Engineer: The target is a VapC family toxin from a type II toxin-antitoxin system of Verrucomicrobiae, and the binder is a nanobody.

The target sequence is MKVLVDSHIAVWWLDDPSRLSQRAREVIADPANEVFLSAATVWELGLKIAKGKLLMPVDFTDVLREDGFSDLPITVDHANASIHLPRHHGDPFDRLLIAQAIVDDLVLITRDAAMFEYELALLKG

The starting nanobody is EVQLVESGGGLVQPGGSLRLSCAASGRTFSRYNAAWFRQAPGQEREFVAGIDNVGTRILYADSVRGRFTNSRDNSKNTLYLQMNSLRAEDTAVYYCAAALVVTPDRIYSDSAYNYWGQGTLVTVSS

Folding the sequences together gives this model.
């Protein structure tokens, strides 16, 4: 299956995967699945590191790639889709993730209840 | 997946010095934030010093500031604690700890750290 993780899921995978649901851990760990890391998540986490709000390696993208994550770029179609989303969620990074999951037909792994109000495939993280 | 081993503990007189080392093995230690904690008998484990993965953010408990120096050598996968002007209240088992991800508000909390050494005993006694 093709899955997209949000920023909290990515951080928990790096920090302590036991904090993830059993299903999310199994899906992310299974090499048969394609696990994506969005450029939106890289930007969001990079900003937190730069502001000192999160202490983690600046090369965290490389750590995730070593764990088998694939890059997911932001396209114009993703950006346009995010503009037209219903306003259940106001965070621009999360709106981009929702749009990417819809446009690219990905299962979004998240624990954020607001994301479950959208019509997309979700996995509780 | 990271293993930590402390060394350098021992018996020292008040006013003396010790240098603790924490040798890391397993995954690349240079990506990990690290800290020293200590626990005296009958006391809760307490933060002593912290250092981020690149060694640019270094923090100390107020009780050790100016006396202890926390440093790391990522080429040797080793964390150091230089302890000077030791006092009887510094007597404790000293632990090295590491975590890949830490929020700044949790640097002082032992629950922020995933990997721990076995500890090394420091006794300050005349």
């Amino acid at each position: 299956m093709k899955v997209l993780v949000d920023s909290h899921i990515a951080v928990w995978w790096l920090d302590d995967p036991s904090r993830l649901s059993q299903r999310a851990r199994e899906v992310i760990a299974d090499p048969a699945n394609e696990v994506f890391l969005s450029a939106a998540t890289v930007w969001e986490l990079g900003l937190k590191i730069a502001k000192g709000k999160l202490l983690m390696p600046v090369d965290f993208t490389d750590v995730l790639r070593e764990d088998g994550f694939s890059d997911l770029p932001i396209t114009v179609d993703h950006a346009n889709a995010s503009i037209h989303l219903p306003r259940h969620h106001g965070d621009p990074f999360d709106r981009l993730l929702i749009a990417q999951a819809i446009v690219d037909d990905l299962v979004l792994i998240t624990r954020d209840a607001a994301m479950f109000e959208y019509e997309l495939a979700l996995l509780k993280g | 997946e990271v293993q930590l081993v402390e060394s350098g503990g021992g018996l020292v007189q008040p006013g003396g010095s010790l240098r603790l080392s924490c040798a890391a093995s397993g995954r690349t230690f240079s990506r990990y934030n690290a800290a020293w904690f200590r626990q005296a008998p009958g006391q809760e484990r307490e933060f002593v010093a912290g250092i981020d993965n690149v060694g640019t953010r270094i923090l100390y408990a107020d009780s050790v500031r100016g006396r202890f120096t926390n440093s790391r050598d990522n080429s040797k996968n080793t964390l150091y604690l230089q302890m000077n002007s030791l006092r009887a209240e510094d007597t404790a088992v000293y632990y090295c700890a590491a975590a890949l991800v830490v929020t700044p508000d949790r640097i002082y909390s032992d629950s922020a750290y995933n990997y721990w050494g076995q500890g090394t005993l420091v006794t300050v006694s005349s």

What is the site like?

Analyst: It combines helical target residues, including Val11, Trp13, Leu14, Asp15, Glu66 and Asp67, with a loop from Gly52 to Asp59, so hydrophobic side chains sit beside acidic ones. Numbering is sequential along each chain, with no antibody scheme. Nothing here is measured: the structures are predictions, and each outcome comes from a computed score of the interface.

Engineer: The first mutant pairs Arg31Val in CDR1 with Val101His in CDR3. How does it fare?

Analyst: It ranks far lower than the start. Arg31 originally forms salt bridges with the target's Asp59 and Glu66 and lies against its Pro57 and Val63, while Val101 nestles among target Val11, Asp15, Leu54 and Met56. The mutant has no reliable pose, and the effects of the two edits can't be separated.

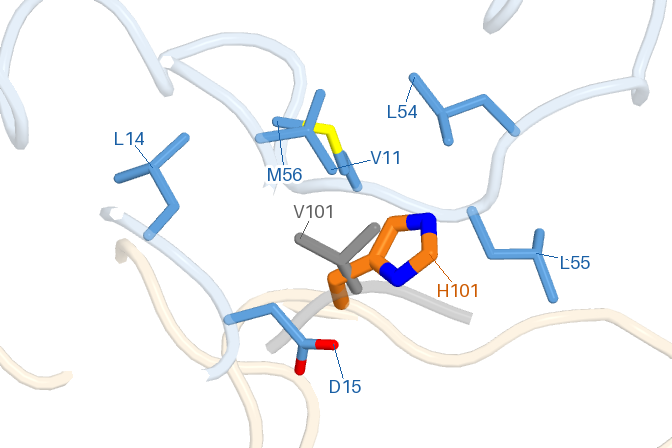
Val101His is shown with the old side chain in gray, the new in orange, and target residues including Val11, Asp15, Leu54 and Met56 in blue. The close-ups each come from a single predicted structure, whose polar contacts are dashed; only those that persist from model to model count as bonds in the text.

Engineer: What about Val101Leu alone?

Analyst: It is predicted to impair binding severely. Leucine keeps valine's hydrophobic character, but it is longer and branches farther from the backbone. With no trustworthy structure, I can only infer that the spot by target Val11 and Met56 is sensitive to shape.

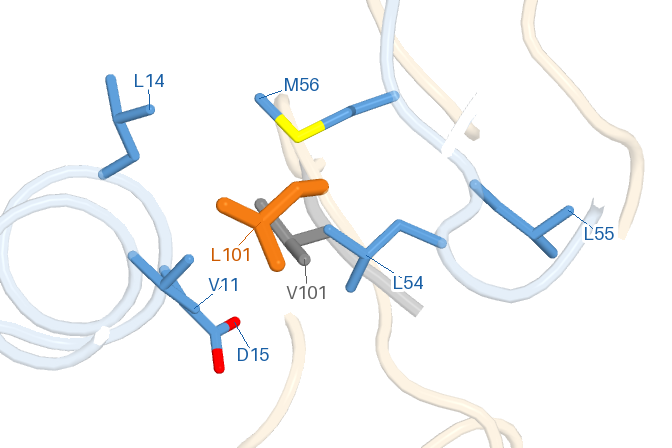
Val101Leu appears beside target Val11, Asp15, Leu54 and Met56.

Engineer: And Asn53Leu in CDR2 with Val101Thr?

Analyst: That mutant ranks lower. Asn53 only grazes the target's Met56 and Pro57 in the starting design. Threonine keeps valine's shape but brings a hydroxyl into mostly hydrophobic surroundings, which may be costly. The new placement is uncertain, though, and Leu53 could contribute.

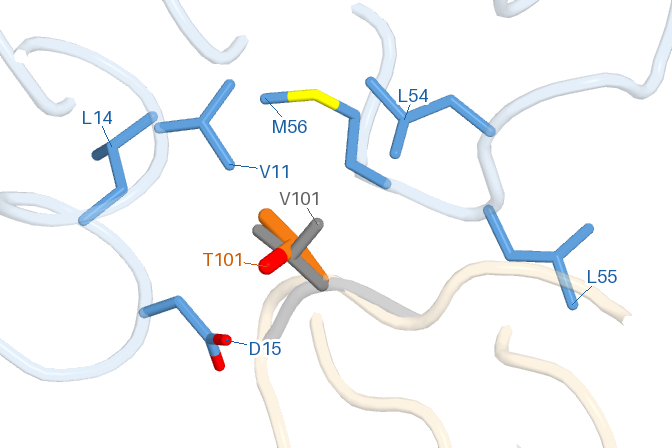
Val101Thr is drawn among target Val11, Leu14, Asp15 and Met56.

Engineer: What does Asn33Met do in CDR1?

Analyst: The nanobody is predicted to bind more weakly. Asn33 hydrogen-bonds to the backbone of target Leu55, and methionine lacks the amide for that. Its longer chain might also fit poorly, but there is no dependable pose to check either idea.

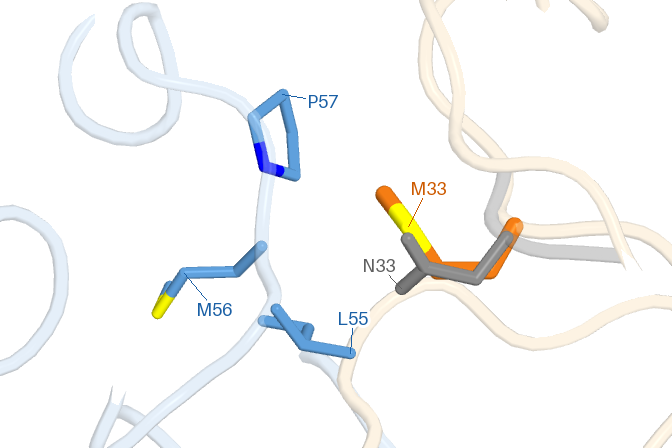
Asn33Met is shown with target Leu55, Met56 and Pro57.

Engineer: Next is Asn53His with Val102Trp.

Analyst: It is inferior by the score. Val102, in CDR3, pairs its backbone with that of target Leu55 through a hydrogen bond. Tryptophan could make the same bond, but its bulk may keep the chains apart. The complex is too uncertain to confirm that or to clear His53.

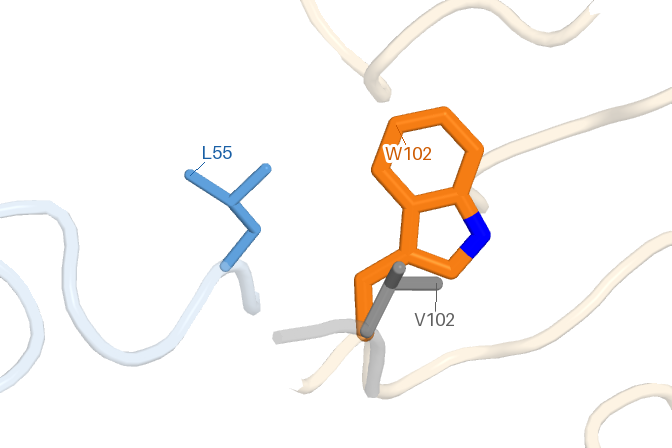
Val102Trp appears next to target Leu55.

Engineer: What happens with Arg31Lys?

Analyst: It ranks far lower, and no convincing arrangement emerges. Lysine keeps the positive charge, so charge alone seems insufficient. Arginine's longer reach and broad guanidinium group may be what let it engage target Asp59 and Glu66 together.

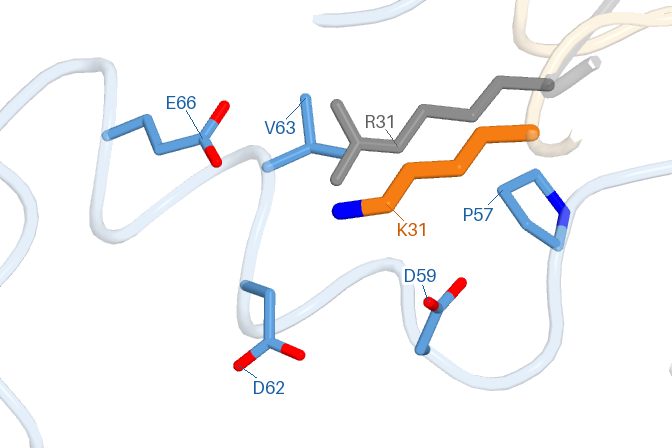
Arg31Lys is drawn with target Pro57, Asp59, Val63 and Glu66.

Engineer: And Thr103Ile with Asn114Asp, both in CDR3?

Analyst: The pair is predicted to impair binding, so the starting nanobody remains the working design. Thr103 lightly brushes target Lys53 and Leu54, and Asn114 just reaches target Asp15 and Asp16. A new carboxylate could be repelled by those acids, but the pose is unresolved and neither edit is isolated.

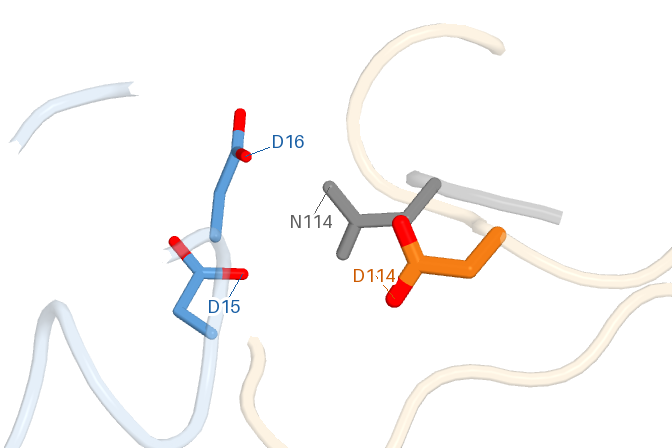
Asn114Asp is shown near target Asp15 and Asp16.

Engineer: How about Tyr113Arg, in CDR3?

Analyst: It is predicted to improve binding greatly, and this mutant becomes the working design. Tyr113 has no consistent contact with the target. Arg113 hydrogen-bonds to the backbone of target Trp13, rests against Leu14 and Pro17, and forms a salt bridge with Asp67. A long, positive hydrogen-bond donor plausibly suits that mix of backbone, hydrocarbon and acid.

The pose also shifts. The binder's Asn33 now meets target Met56, and its Asn53 lies on target Pro57 and hydrogen-bonds to the Val58 backbone. In exchange, binder Arg31 gives up target Pro57, Asp59 and Val63.

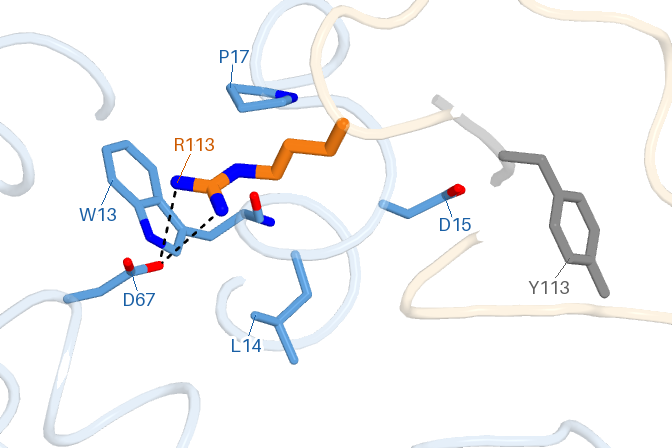
Tyr113Arg appears with target Trp13, Leu14, Pro17 and Asp67, the old binder laid onto the new pose.

Engineer: What comes of Gly50Met in CDR2 with Arg106Asn in CDR3?

Analyst: That mutant is far inferior to the working design by the score. Gly50 has only a glancing contact with target Leu55, and methionine may crowd it. Arg106 by now forms a salt bridge with target Asp15, though it also lies near the positive target Arg19. Asparagine would remove both the attraction and the repulsion. No clear pose results, and either edit could be responsible.

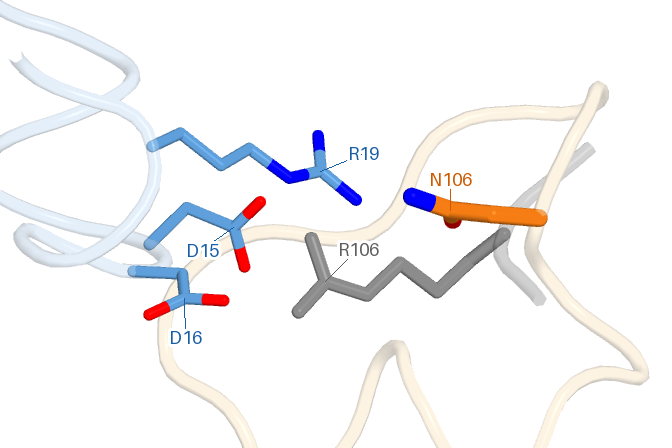
Arg106Asn is drawn beside target Asp15, Asp16 and Arg19.

Engineer: What about Ile58Thr in CDR2 with Ile107Lys in CDR3?

Analyst: It ranks higher, and both edits join the working design. Ile107 touches target Leu55 in the starting complex, but in the current pose neither position keeps a contact with the target, before or after editing. Elsewhere, binder Leu59 gains a contact with target Leu54. The contacts don't really explain the improvement or show which edit matters.

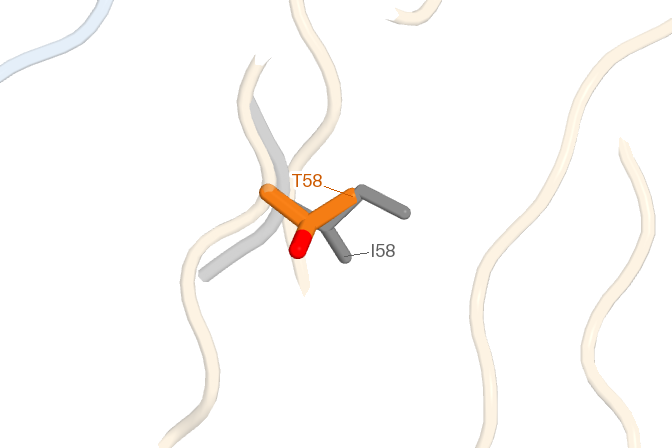
Ile58Thr is shown with no target residue close enough to draw.

Engineer: And Gly50Trp by itself?

Analyst: The mutant is predicted to bind much more weakly. Glycine only skims target Leu55, and with tryptophan there the complex has no settled arrangement. Both large replacements at this position appear in poorly ranked mutants, which suggests there is little room for a side chain.

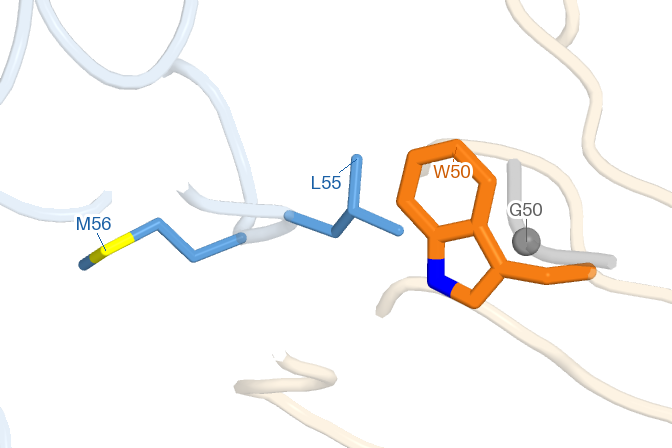
Gly50Trp appears with target Leu55 and Met56.

Engineer: How does Val102Arg fare?

Analyst: It ranks far lower. In the working design, Val102 both bonds to the backbone of target Leu55 and presses against that residue. A long, charged side chain is probably a poor partner for leucine and may disturb the backbone pairing, although the mutant's structure is too doubtful to tell.

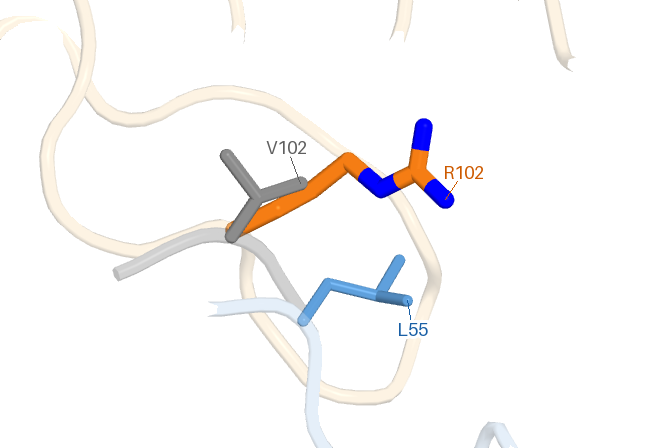
Val102Arg is drawn next to target Leu55.

Engineer: And Val101Arg?

Analyst: It is predicted to impair binding badly. Val101 sits against target Val11, Leu14 and Asp15. Arg101 touches target Val11 and Met56 and makes a salt bridge with Asp15, but it also brings its charge close to target Arg19. Meanwhile binder Arg31 loses its bridge to target Glu66, binder Leu100 leaves target Val63, and binder Arg113 leaves target Leu14. The new salt bridge apparently cannot pay for the repulsion and the wider disruption.

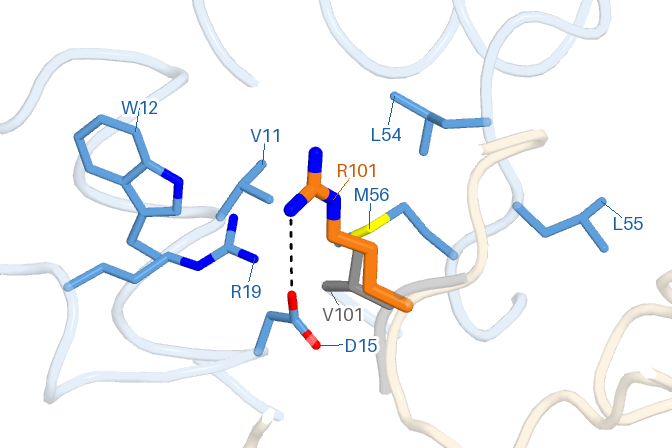
Val101Arg is shown among target Val11, Asp15, Arg19 and Met56.

Engineer: Next is Asn33Pro with Val102Ile.

Analyst: This mutant is predicted to bind more tightly and becomes the working design. Pro33 gives up asparagine's hydrogen bond to the target Leu55 backbone, but it still lies against Leu55 and Met56 and adds Pro57. That bond therefore looks dispensable here, and methionine's earlier trouble may have more to do with shape. Ile102 keeps both the backbone bond and the packing with target Leu55.

Elsewhere, binder Arg57 gains target Leu55, binder Val101 gains target Met56, and binder Leu100 trades target Val63 for Pro57. Binder Arg113 loses target Leu14. Compact hydrophobic side chains seem to suit this target loop, but neither edit can take the credit alone.

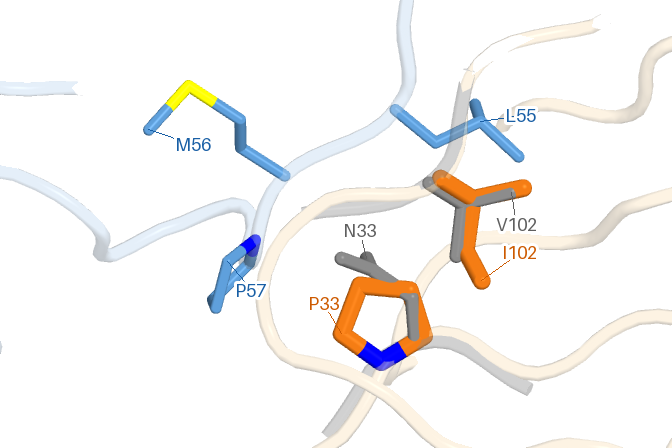
Asn33Pro and Val102Ile appear with target Leu55, Met56 and Pro57.

Engineer: What about Arg57Tyr in CDR2 with Val101Gly?

Analyst: By the score it is far inferior. Arg57 lies along target Ile49 and Leu55, whereas tyrosine keeps only Ile49. Val101's packing with target Val11, Asp15 and Met56 gives way to faint glycine contacts with Asp15, Leu55 and Met56, and binder Leu100 loses target Pro57. Lost hydrophobic packing is a likely cause, and both edits may contribute.

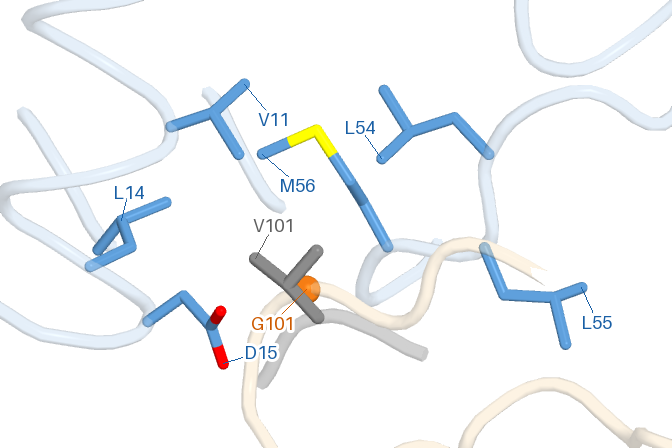
Val101Gly is drawn with target Val11, Asp15, Leu55 and Met56.

Engineer: And Pro104Ile with Arg113Tyr, both in CDR3?

Analyst: It ranks far lower, without a credible pose. Pro104 makes only marginal contact with target Gly52 and Lys53, while Arg113 bonds to the target Trp13 backbone and rests on Pro17. Restoring tyrosine undoes an edit that helps greatly on its own, so it is the likelier cause, though Ile104 may add to the loss.

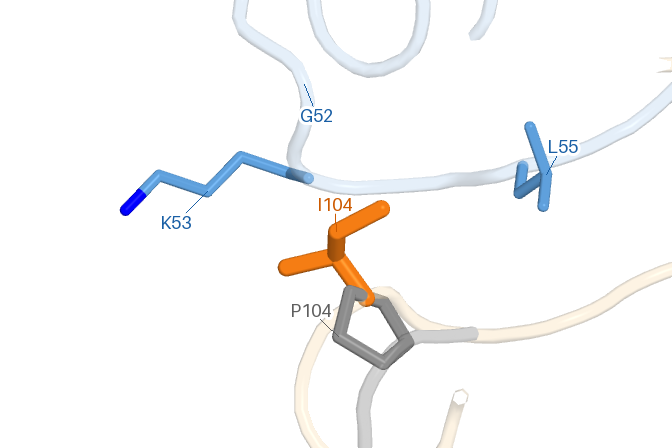
Pro104Ile is shown near target Gly52, Lys53 and Leu55.

Engineer: Which design comes out best overall?

Analyst: The one carrying Asn33Pro, Ile58Thr, Val102Ile, Ile107Lys and Tyr113Arg. It ranks far higher than the start, and its interface is predicted with confidence.

Its sequence is EVQLVESGGGLVQPGGSLRLSCAASGRTFSRYPAAWFRQAPGQEREFVAGIDNVGTRTLYADSVRGRFTNSRDNSKNTLYLQMNSLRAEDTAVYYCAAALVITPDRKYSDSARNYWGQGTLVTVSS

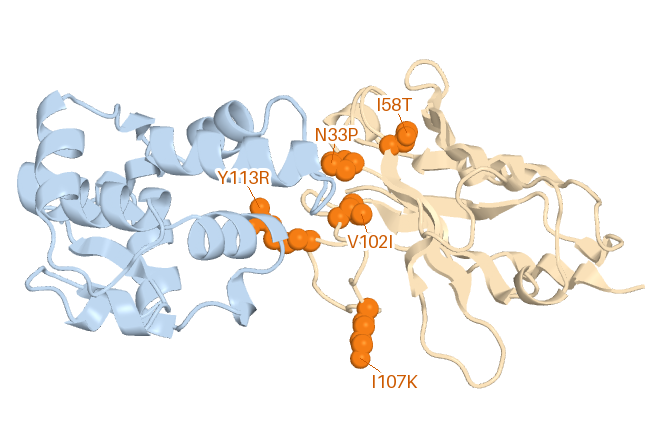
The whole final complex is shown with the target in pale blue, the binder in pale orange, and side chains that differ from the start as orange spheres.

Engineer: So what does this target want from a binder?

Analyst: The predictions favor a closely fitted hydrophobic center. Binder Pro33 covers target Leu55, Met56 and Pro57, and binder Leu100 spans target Leu14 and Pro57. Position 101 does best with valine against target Val11, Asp15 and Met56, since every mutant replacing it ranks lower. Position 102 takes valine or isoleucine, with its backbone bonded to target Leu55. In CDR2, Arg57 and Leu59 also cover that leucine, while Asn53 bonds to the target Val58 backbone.

Around that center, the predictions favor binder arginines: Arg31 for target Glu66, Arg106 for target Asp15, and Arg113 for the target's Trp13 backbone and Pro17. Arg113 is the only gain traced to a single edit, although its salt bridge to target Asp67 is absent from the final model.

They disfavor bulk at binder position 50, very large or charged side chains at 101 and 102, methionine at 33, and lysine in place of Arg31. Even with acidic target residues nearby, positive charge seems to help only where the side chain also fits.